User: An arginine, flanked by a threonine and a serine, sits on a strand of the CsgH-like domain-containing protein from Burkholderia. What does an antibody Fv need to bind around it?

The target sequence is: MVGIHDLNAYFDIAASAGGVNIVPHVQAAAPVDVSYSLRITKTGGAGSASLTRSGESRLAGGEDRPLATMRLSVDSGDICKATLVLHVNGEHAEYSVDCNPQRASN

The starting Fv is: VH: QITLKESGPTLVKPTQTLTLTCTFSGFSLATSFFNVSWIRQPPGKALEWLALIFFFDTETNNPSLKSRLTVTKDTSKNQVVLTMTNMDPVDTATYYCARRTSQAGFAYWGQGTLVTVSS VL: DIQMTQSPSSLSTSVGDRVTITCRASQGIFDDLAWYQQKPGKAPKLLIYEASTLQSGVASRFSGSGSGTDFTFTISSLQPEDVATYFCQQYYLDISTFGQGTKLEIK

Expert: That arginine is R53. Numbering runs sequentially along each chain; binder residues carry VH or VL, and unlabelled residues are the target's. Each trial mutates the incumbent, the best design so far, and is compared with it. All structures and outcomes are computed, with no experimental confirmation.

User: How does VH F33->Y with VL D32->W change affinity for the target?

Expert: Predicted affinity is about the same, so the start remains the incumbent. In CDR-H1, the tyrosine still lies against S54 and E56 but leaves G55. In CDR-L1, the tryptophan trades salt bridges to R53 and R71 for packing against R53 and M70, which may offset the lost charge pairing.

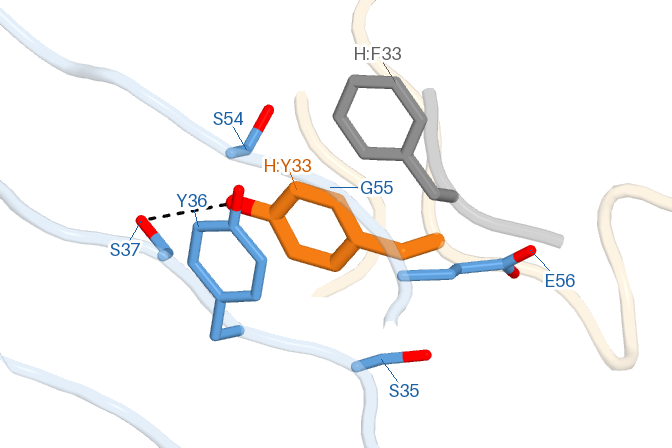
VH F33->Y is shown near S54, G55 and E56, with the old side chain gray, the new one orange and target residues blue. These views use one predicted model apiece and draw its polar contacts as dashes; the discussion ignores those that don't recur across predictions.

User: True or false: VH D57->N with VL L93->F makes a weaker binder.

Expert: True, it is predicted to be weaker, and neither mutation is kept. In the incumbent, VH D57 in CDR-H2 pairs with R39, and VL L93 in CDR-L3 rests on L51. Asparagine removes a charge and phenylalanine adds bulk, but the variant cannot be placed reliably on the target, so the cause is uncertain.

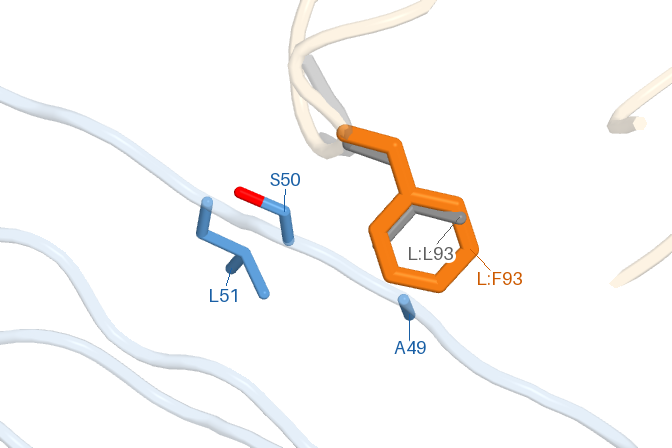
VL L93->F is shown with A49, S50 and L51.

User: Is the version with VH F33->Y and VH A104->S a better binder than the incumbent?

Expert: Yes, it is predicted to bind better and becomes the incumbent. The ring at VH 33 moves from S54, G55 and E56 to S35. VL Y92 gains a backbone hydrogen bond to R53 and switches another from the backbone of S73 to that of R71. VH 104, in CDR-H3, has no lasting contact before or after. The tyrosine also appeared in the earlier tie, so neither mutation can take sole credit.

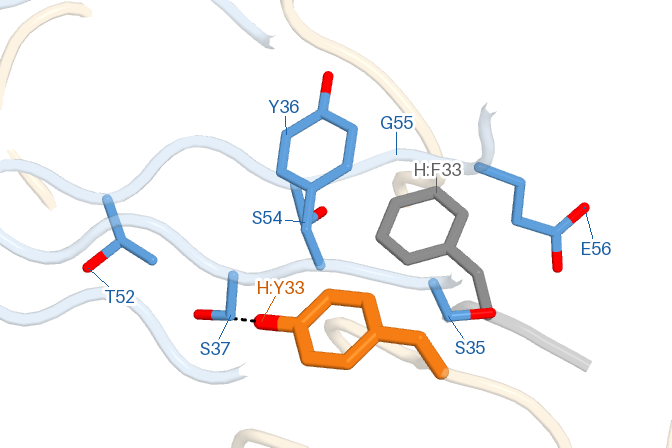
VH F33->Y is shown with S35, Y36, S37, S54 and E56.

User: Does VH T58->D with VL Y91->D weaken or strengthen the grip?

Expert: It strengthens the modelled grip, and both mutations carry forward. VH T58 in CDR-H2 only grazes R39, whereas the aspartate lies against it and forms a salt bridge, a plausible source of the gain. VL 91 in CDR-L3 merely brushes R53 either way.

CDR-H1 also gains contacts: VH F27 meets E56, and the backbones of VH T31 and VH Y33 hydrogen-bond to H87 and S35, respectively. VL D32, however, loses its salt bridge to R53.

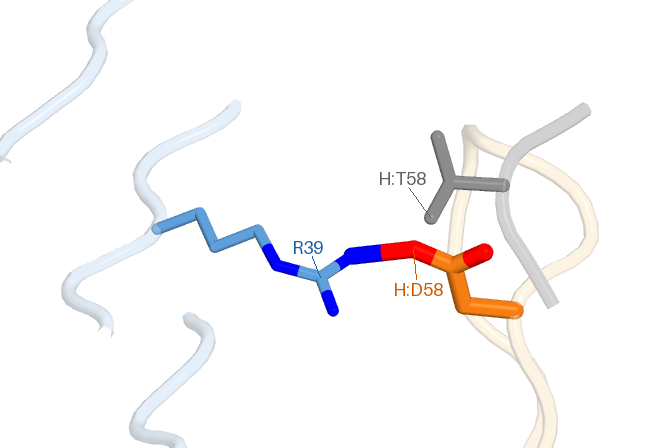
VH T58->D is shown beside R39.

User: What does VH T101->N with VL D31->T do to affinity?

Expert: It lowers predicted affinity, so the incumbent stays. VL 31 exchanges its salt bridge with R71 for a hydrogen bond, and VH 101 in CDR-H3 loses its faint touch on R53 and S54. The recently gained CDR-H1 contacts go too. A neutral threonine may suit R71 less well, although neighboring VL D32 picks up a salt bridge to that arginine.

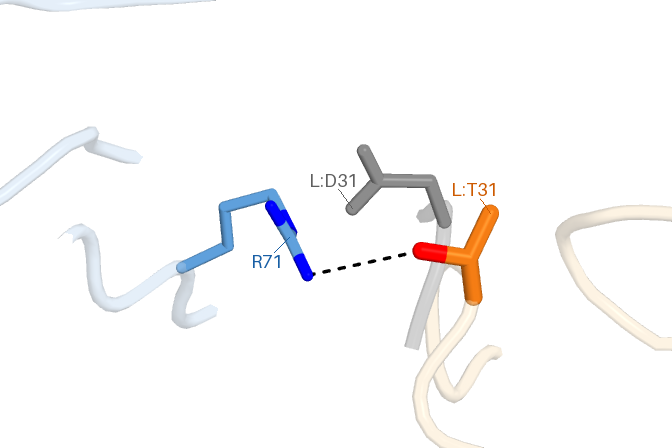
VL D31->T is shown beside R71.

User: True or false: VH F54->M with VL L93->V weakens binding.

Expert: True, computed binding weakens, and the pair is dropped. VH F54 in CDR-H2 spans S37, R39 and T52, while methionine reaches only T52. VL 93 shifts from A49 to L51. New contacts elsewhere in CDR-L3, including a salt bridge from VL D94 to R39, apparently fail to make up for the reduced packing and for losses in CDR-H1.

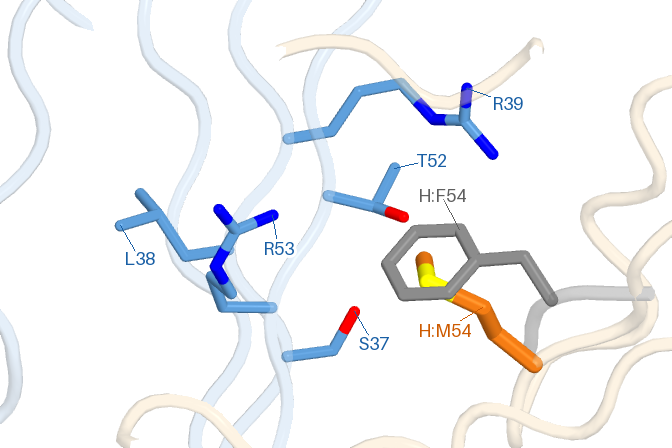
VH F54->M is shown with S37, R39 and T52.

User: Does the version with VH F54->L and VL D94->P bind better than the incumbent?

Expert: No, it is predicted to be a far poorer binder and is set aside. In the incumbent, VL D94 lies along S50, L51 and T52, pairs backbone to backbone with S50, and hydrogen-bonds to both S50 and T52. Proline has neither a backbone NH nor a carboxylate, so it could undo that network. This is only an inference, since no dependable bound structure emerges and VH 54 changes too.

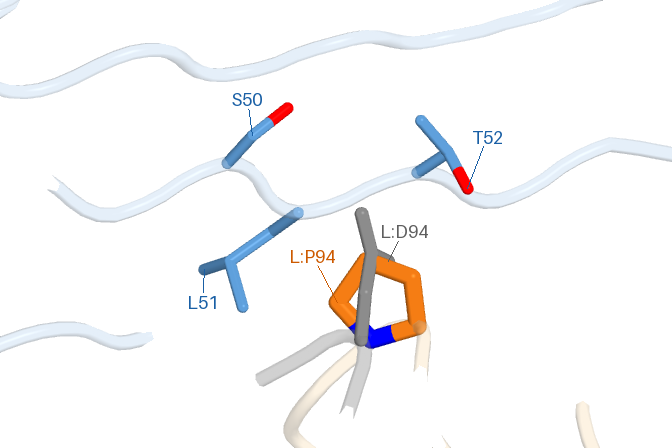
VL D94->P is shown with S50, L51 and T52.

User: Is the grip tighter or looser with VH L52->I and VH R100->W?

Expert: It is predicted to be looser, so the incumbent holds. VH 52 in CDR-H2 loses its slight contact with T52. In CDR-H3, VH R100 skims T52, R53 and S54, while tryptophan settles against T52. Removing a positive charge near R53 sounds helpful, but the CDR-H1 links to E56, H87 and S35 disappear, which may outweigh any benefit.

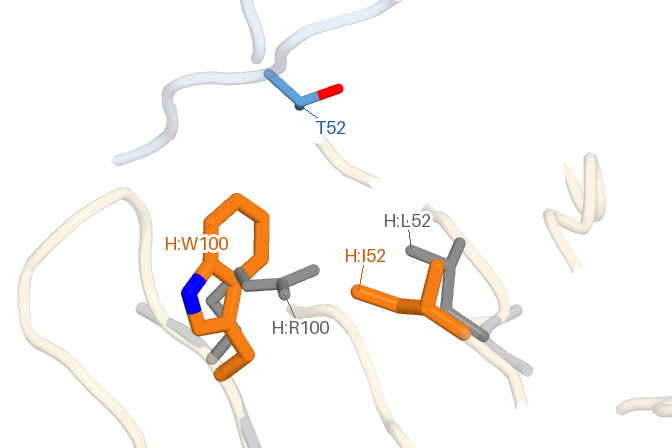
VH R100->W and VH L52->I are shown near T52, with the old binder laid onto the new pose.

User: How does VH Y33->V with VH L52->I change affinity?

Expert: Expected affinity falls, and neither is kept. In the incumbent, VH Y33 covers S35, Y36 and S37 along with V85, L86, H87 and H92. Valine keeps the first group and touches S54, but seems too short to reach the second. VH I52 again loses touch with T52, and VH N35 loses its hydrogen bonds to that residue, so the missing ring may be only part of the cost.

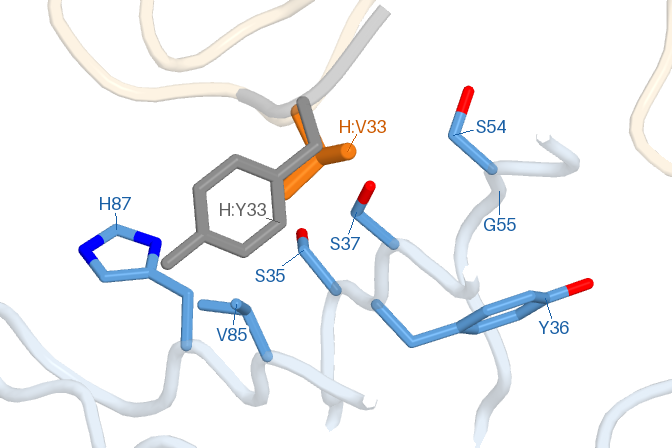
VH Y33->V is shown with S35, Y36, S37, V85 and H87.

User: True or false: VL F30->W with VL D94->A gives a weaker binder.

Expert: True, it is predicted to be much weaker, and the incumbent stands. Alanine keeps the backbone pairing with S50 but loses the aspartate's other hydrogen bonds and its packing against L51 and T52. In CDR-L1, tryptophan retains R71 and L72 but lets go of S73. Together with the proline trial, this suggests that the VL D94 side chain matters, though neither trial isolates it.

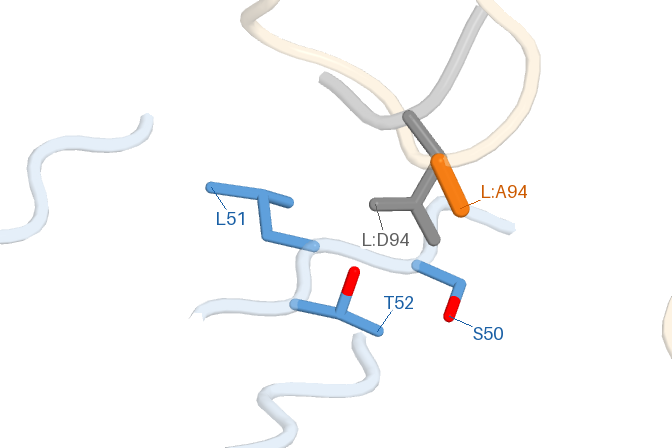
VL D94->A is shown with S50, L51 and T52.

User: Is the version with VH T101->D and VH S102->D the better binder?

Expert: No, the predictions put it on par with the incumbent, which stays. VH S102 in CDR-H3 hydrogen-bonds with Y36, R53, S54 and L67, largely through backbone atoms, and aspartate keeps only the bond to Y36. VH 101 remains marginal. The contacts do not explain why these losses cost so little.

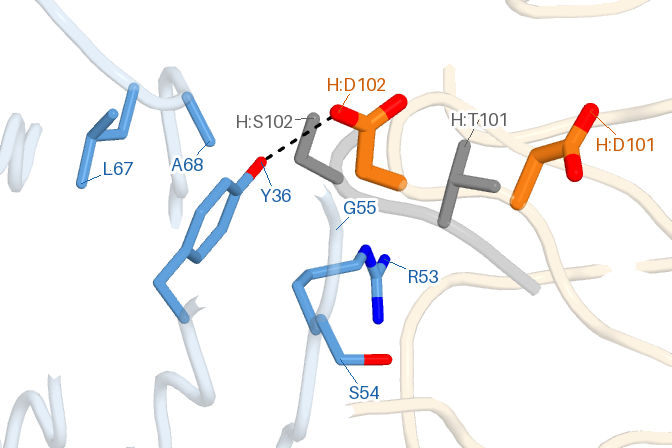
VH S102->D and VH T101->D are shown with Y36, R53, S54 and L67.

User: Does VH Y33->F with VH F54->D weaken or strengthen the grip?

Expert: It greatly strengthens the predicted grip, making this the incumbent. VH F33 keeps the tyrosine's broad packing and backbone bond to S35, giving up the hydrogen bond to H92. VH D54 touches only T52, leaving S37 and R39. Meanwhile VH F56 gains S37, and the backbones of VL D91 and VL L93 bond to R53.

A small acidic residue may suit the neighborhood of R39 and let the loops settle. However, VH D54 forms no salt bridge here, and the gain belongs to the pair.

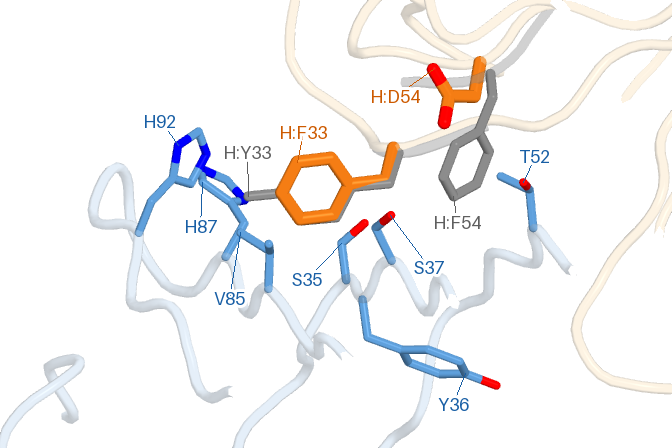
VH Y33->F and VH F54->D are shown with S35, S37, T52, H87 and H92.

User: What happens to affinity with VH F33->P and VH N35->D?

Expert: Predicted affinity drops sharply, and both are discarded. Proline contacts S35, S54 and G55, abandoning most of the surface that the ring covers. VH N35, also in CDR-H1, hydrogen-bonds with T52 and S54, whereas aspartate hardly reaches S54, perhaps because its side chain cannot donate a hydrogen bond. The salt bridge from VH D58 to R39 also breaks.

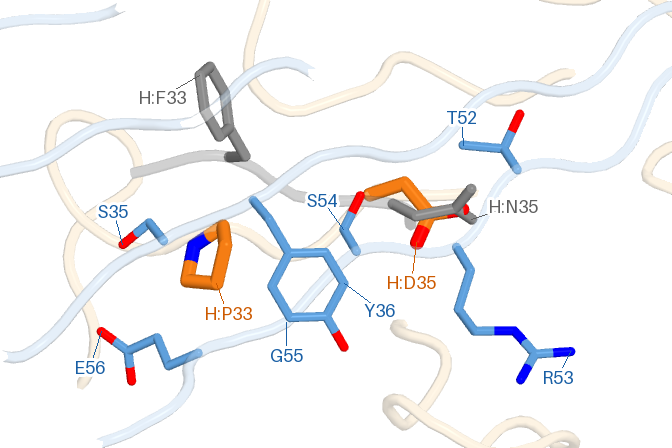
VH F33->P and VH N35->D are shown with S35, T52, S54 and G55.

User: True or false: VL D31->W with VL L93->Q weakens binding.

Expert: True, modelled binding is far weaker, so the incumbent is unchanged. Tryptophan lies against R71 but cannot replace the aspartate's salt bridge. VL L93 packs against L51 and bonds to R53 through its backbone, while glutamine only brushes A49, S50 and L51. VL D94 also loses a salt bridge to R53. Giving up both charge pairing and a hydrophobic match likely explains the drop.

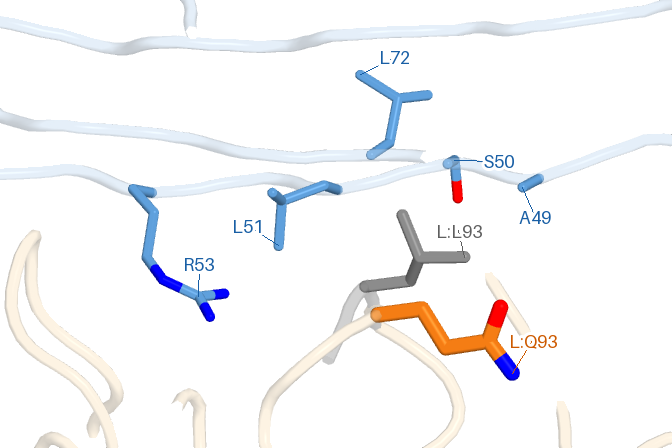
VL L93->Q is shown with A49, S50, L51 and R53.

User: Does the version with VH N35->Y and VH R99->K beat the incumbent?

Expert: No, it is predicted to bind far more poorly and is not kept. Tyrosine replaces the asparagine's hydrogen bonds to T52 and S54 with packing along that strand and a bond to S37. In CDR-H3, VH R99 forms a salt bridge with E56 that the shorter lysine fails to hold despite its like charge. CDR-H2 loses packing too, possibly through crowding by the tyrosine, although VH D54 gains a salt bridge to R39.

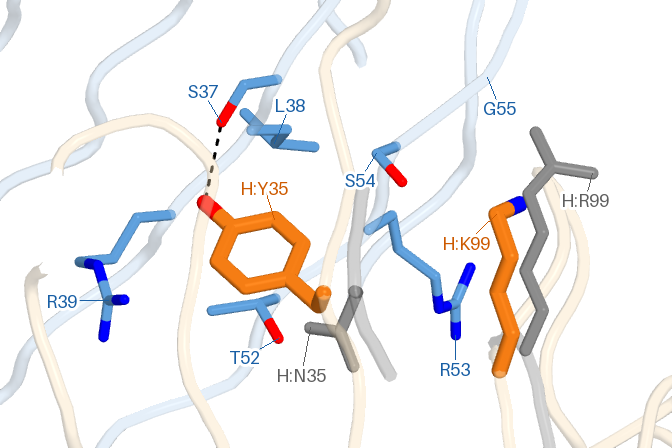
VH N35->Y and VH R99->K are shown with S37, R39, T52, R53 and S54.

User: Which design ranks best overall?

Expert: The one carrying VH F54->D, VH T58->D, VH A104->S and VL Y91->D, with VH 33 back at phenylalanine. It is predicted to bind far better than the start, and its interface is modelled with confidence.

Its sequence is: VH: QITLKESGPTLVKPTQTLTLTCTFSGFSLATSFFNVSWIRQPPGKALEWLALIDFFDDETNNPSLKSRLTVTKDTSKNQVVLTMTNMDPVDTATYYCARRTSQSGFAYWGQGTLVTVSS VL: DIQMTQSPSSLSTSVGDRVTITCRASQGIFDDLAWYQQKPGKAPKLLIYEASTLQSGVASRFSGSGSGTDFTFTISSLQPEDVATYFCQQDYLDISTFGQGTKLEIK

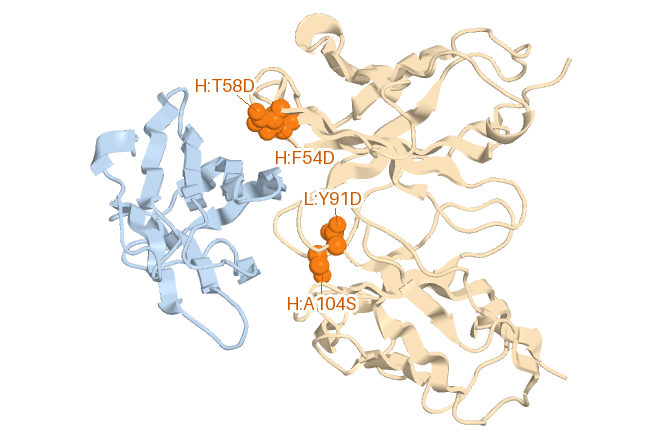
The whole final complex is shown with the target pale blue, the binder pale orange and side chains that differ from the start as orange spheres.

User: What does this target want from a binder?

Expert: The predictions favor acidic side chains facing its arginines: VH D58 at R39, VL D31 at R71, and VL D91 and VL D94 at R53. In return, VH R99 pairs with E56. Along the strand from S50 to S54, they favor compact hydrogen-bonding residues, namely VL D94, VH N35 and VH S102, with a small aspartate at VH 54 beside T52.

For packing, they favor an aromatic ring at VH 33 reaching from S35 to H87, VH F56 against S37 and V85, VL L93 against L51, and VL F30 and VL Y92 around L72.

They disfavor valine or proline at VH 33, replacing VH N35 or VL L93, and removing the carboxylates at VL 31 and VL 94. Extra negative charge is not enough in itself, since aspartates at VH 101 and VH 102 bring no predicted gain. Because the mutations come in pairs, each preference at a single position remains an inference.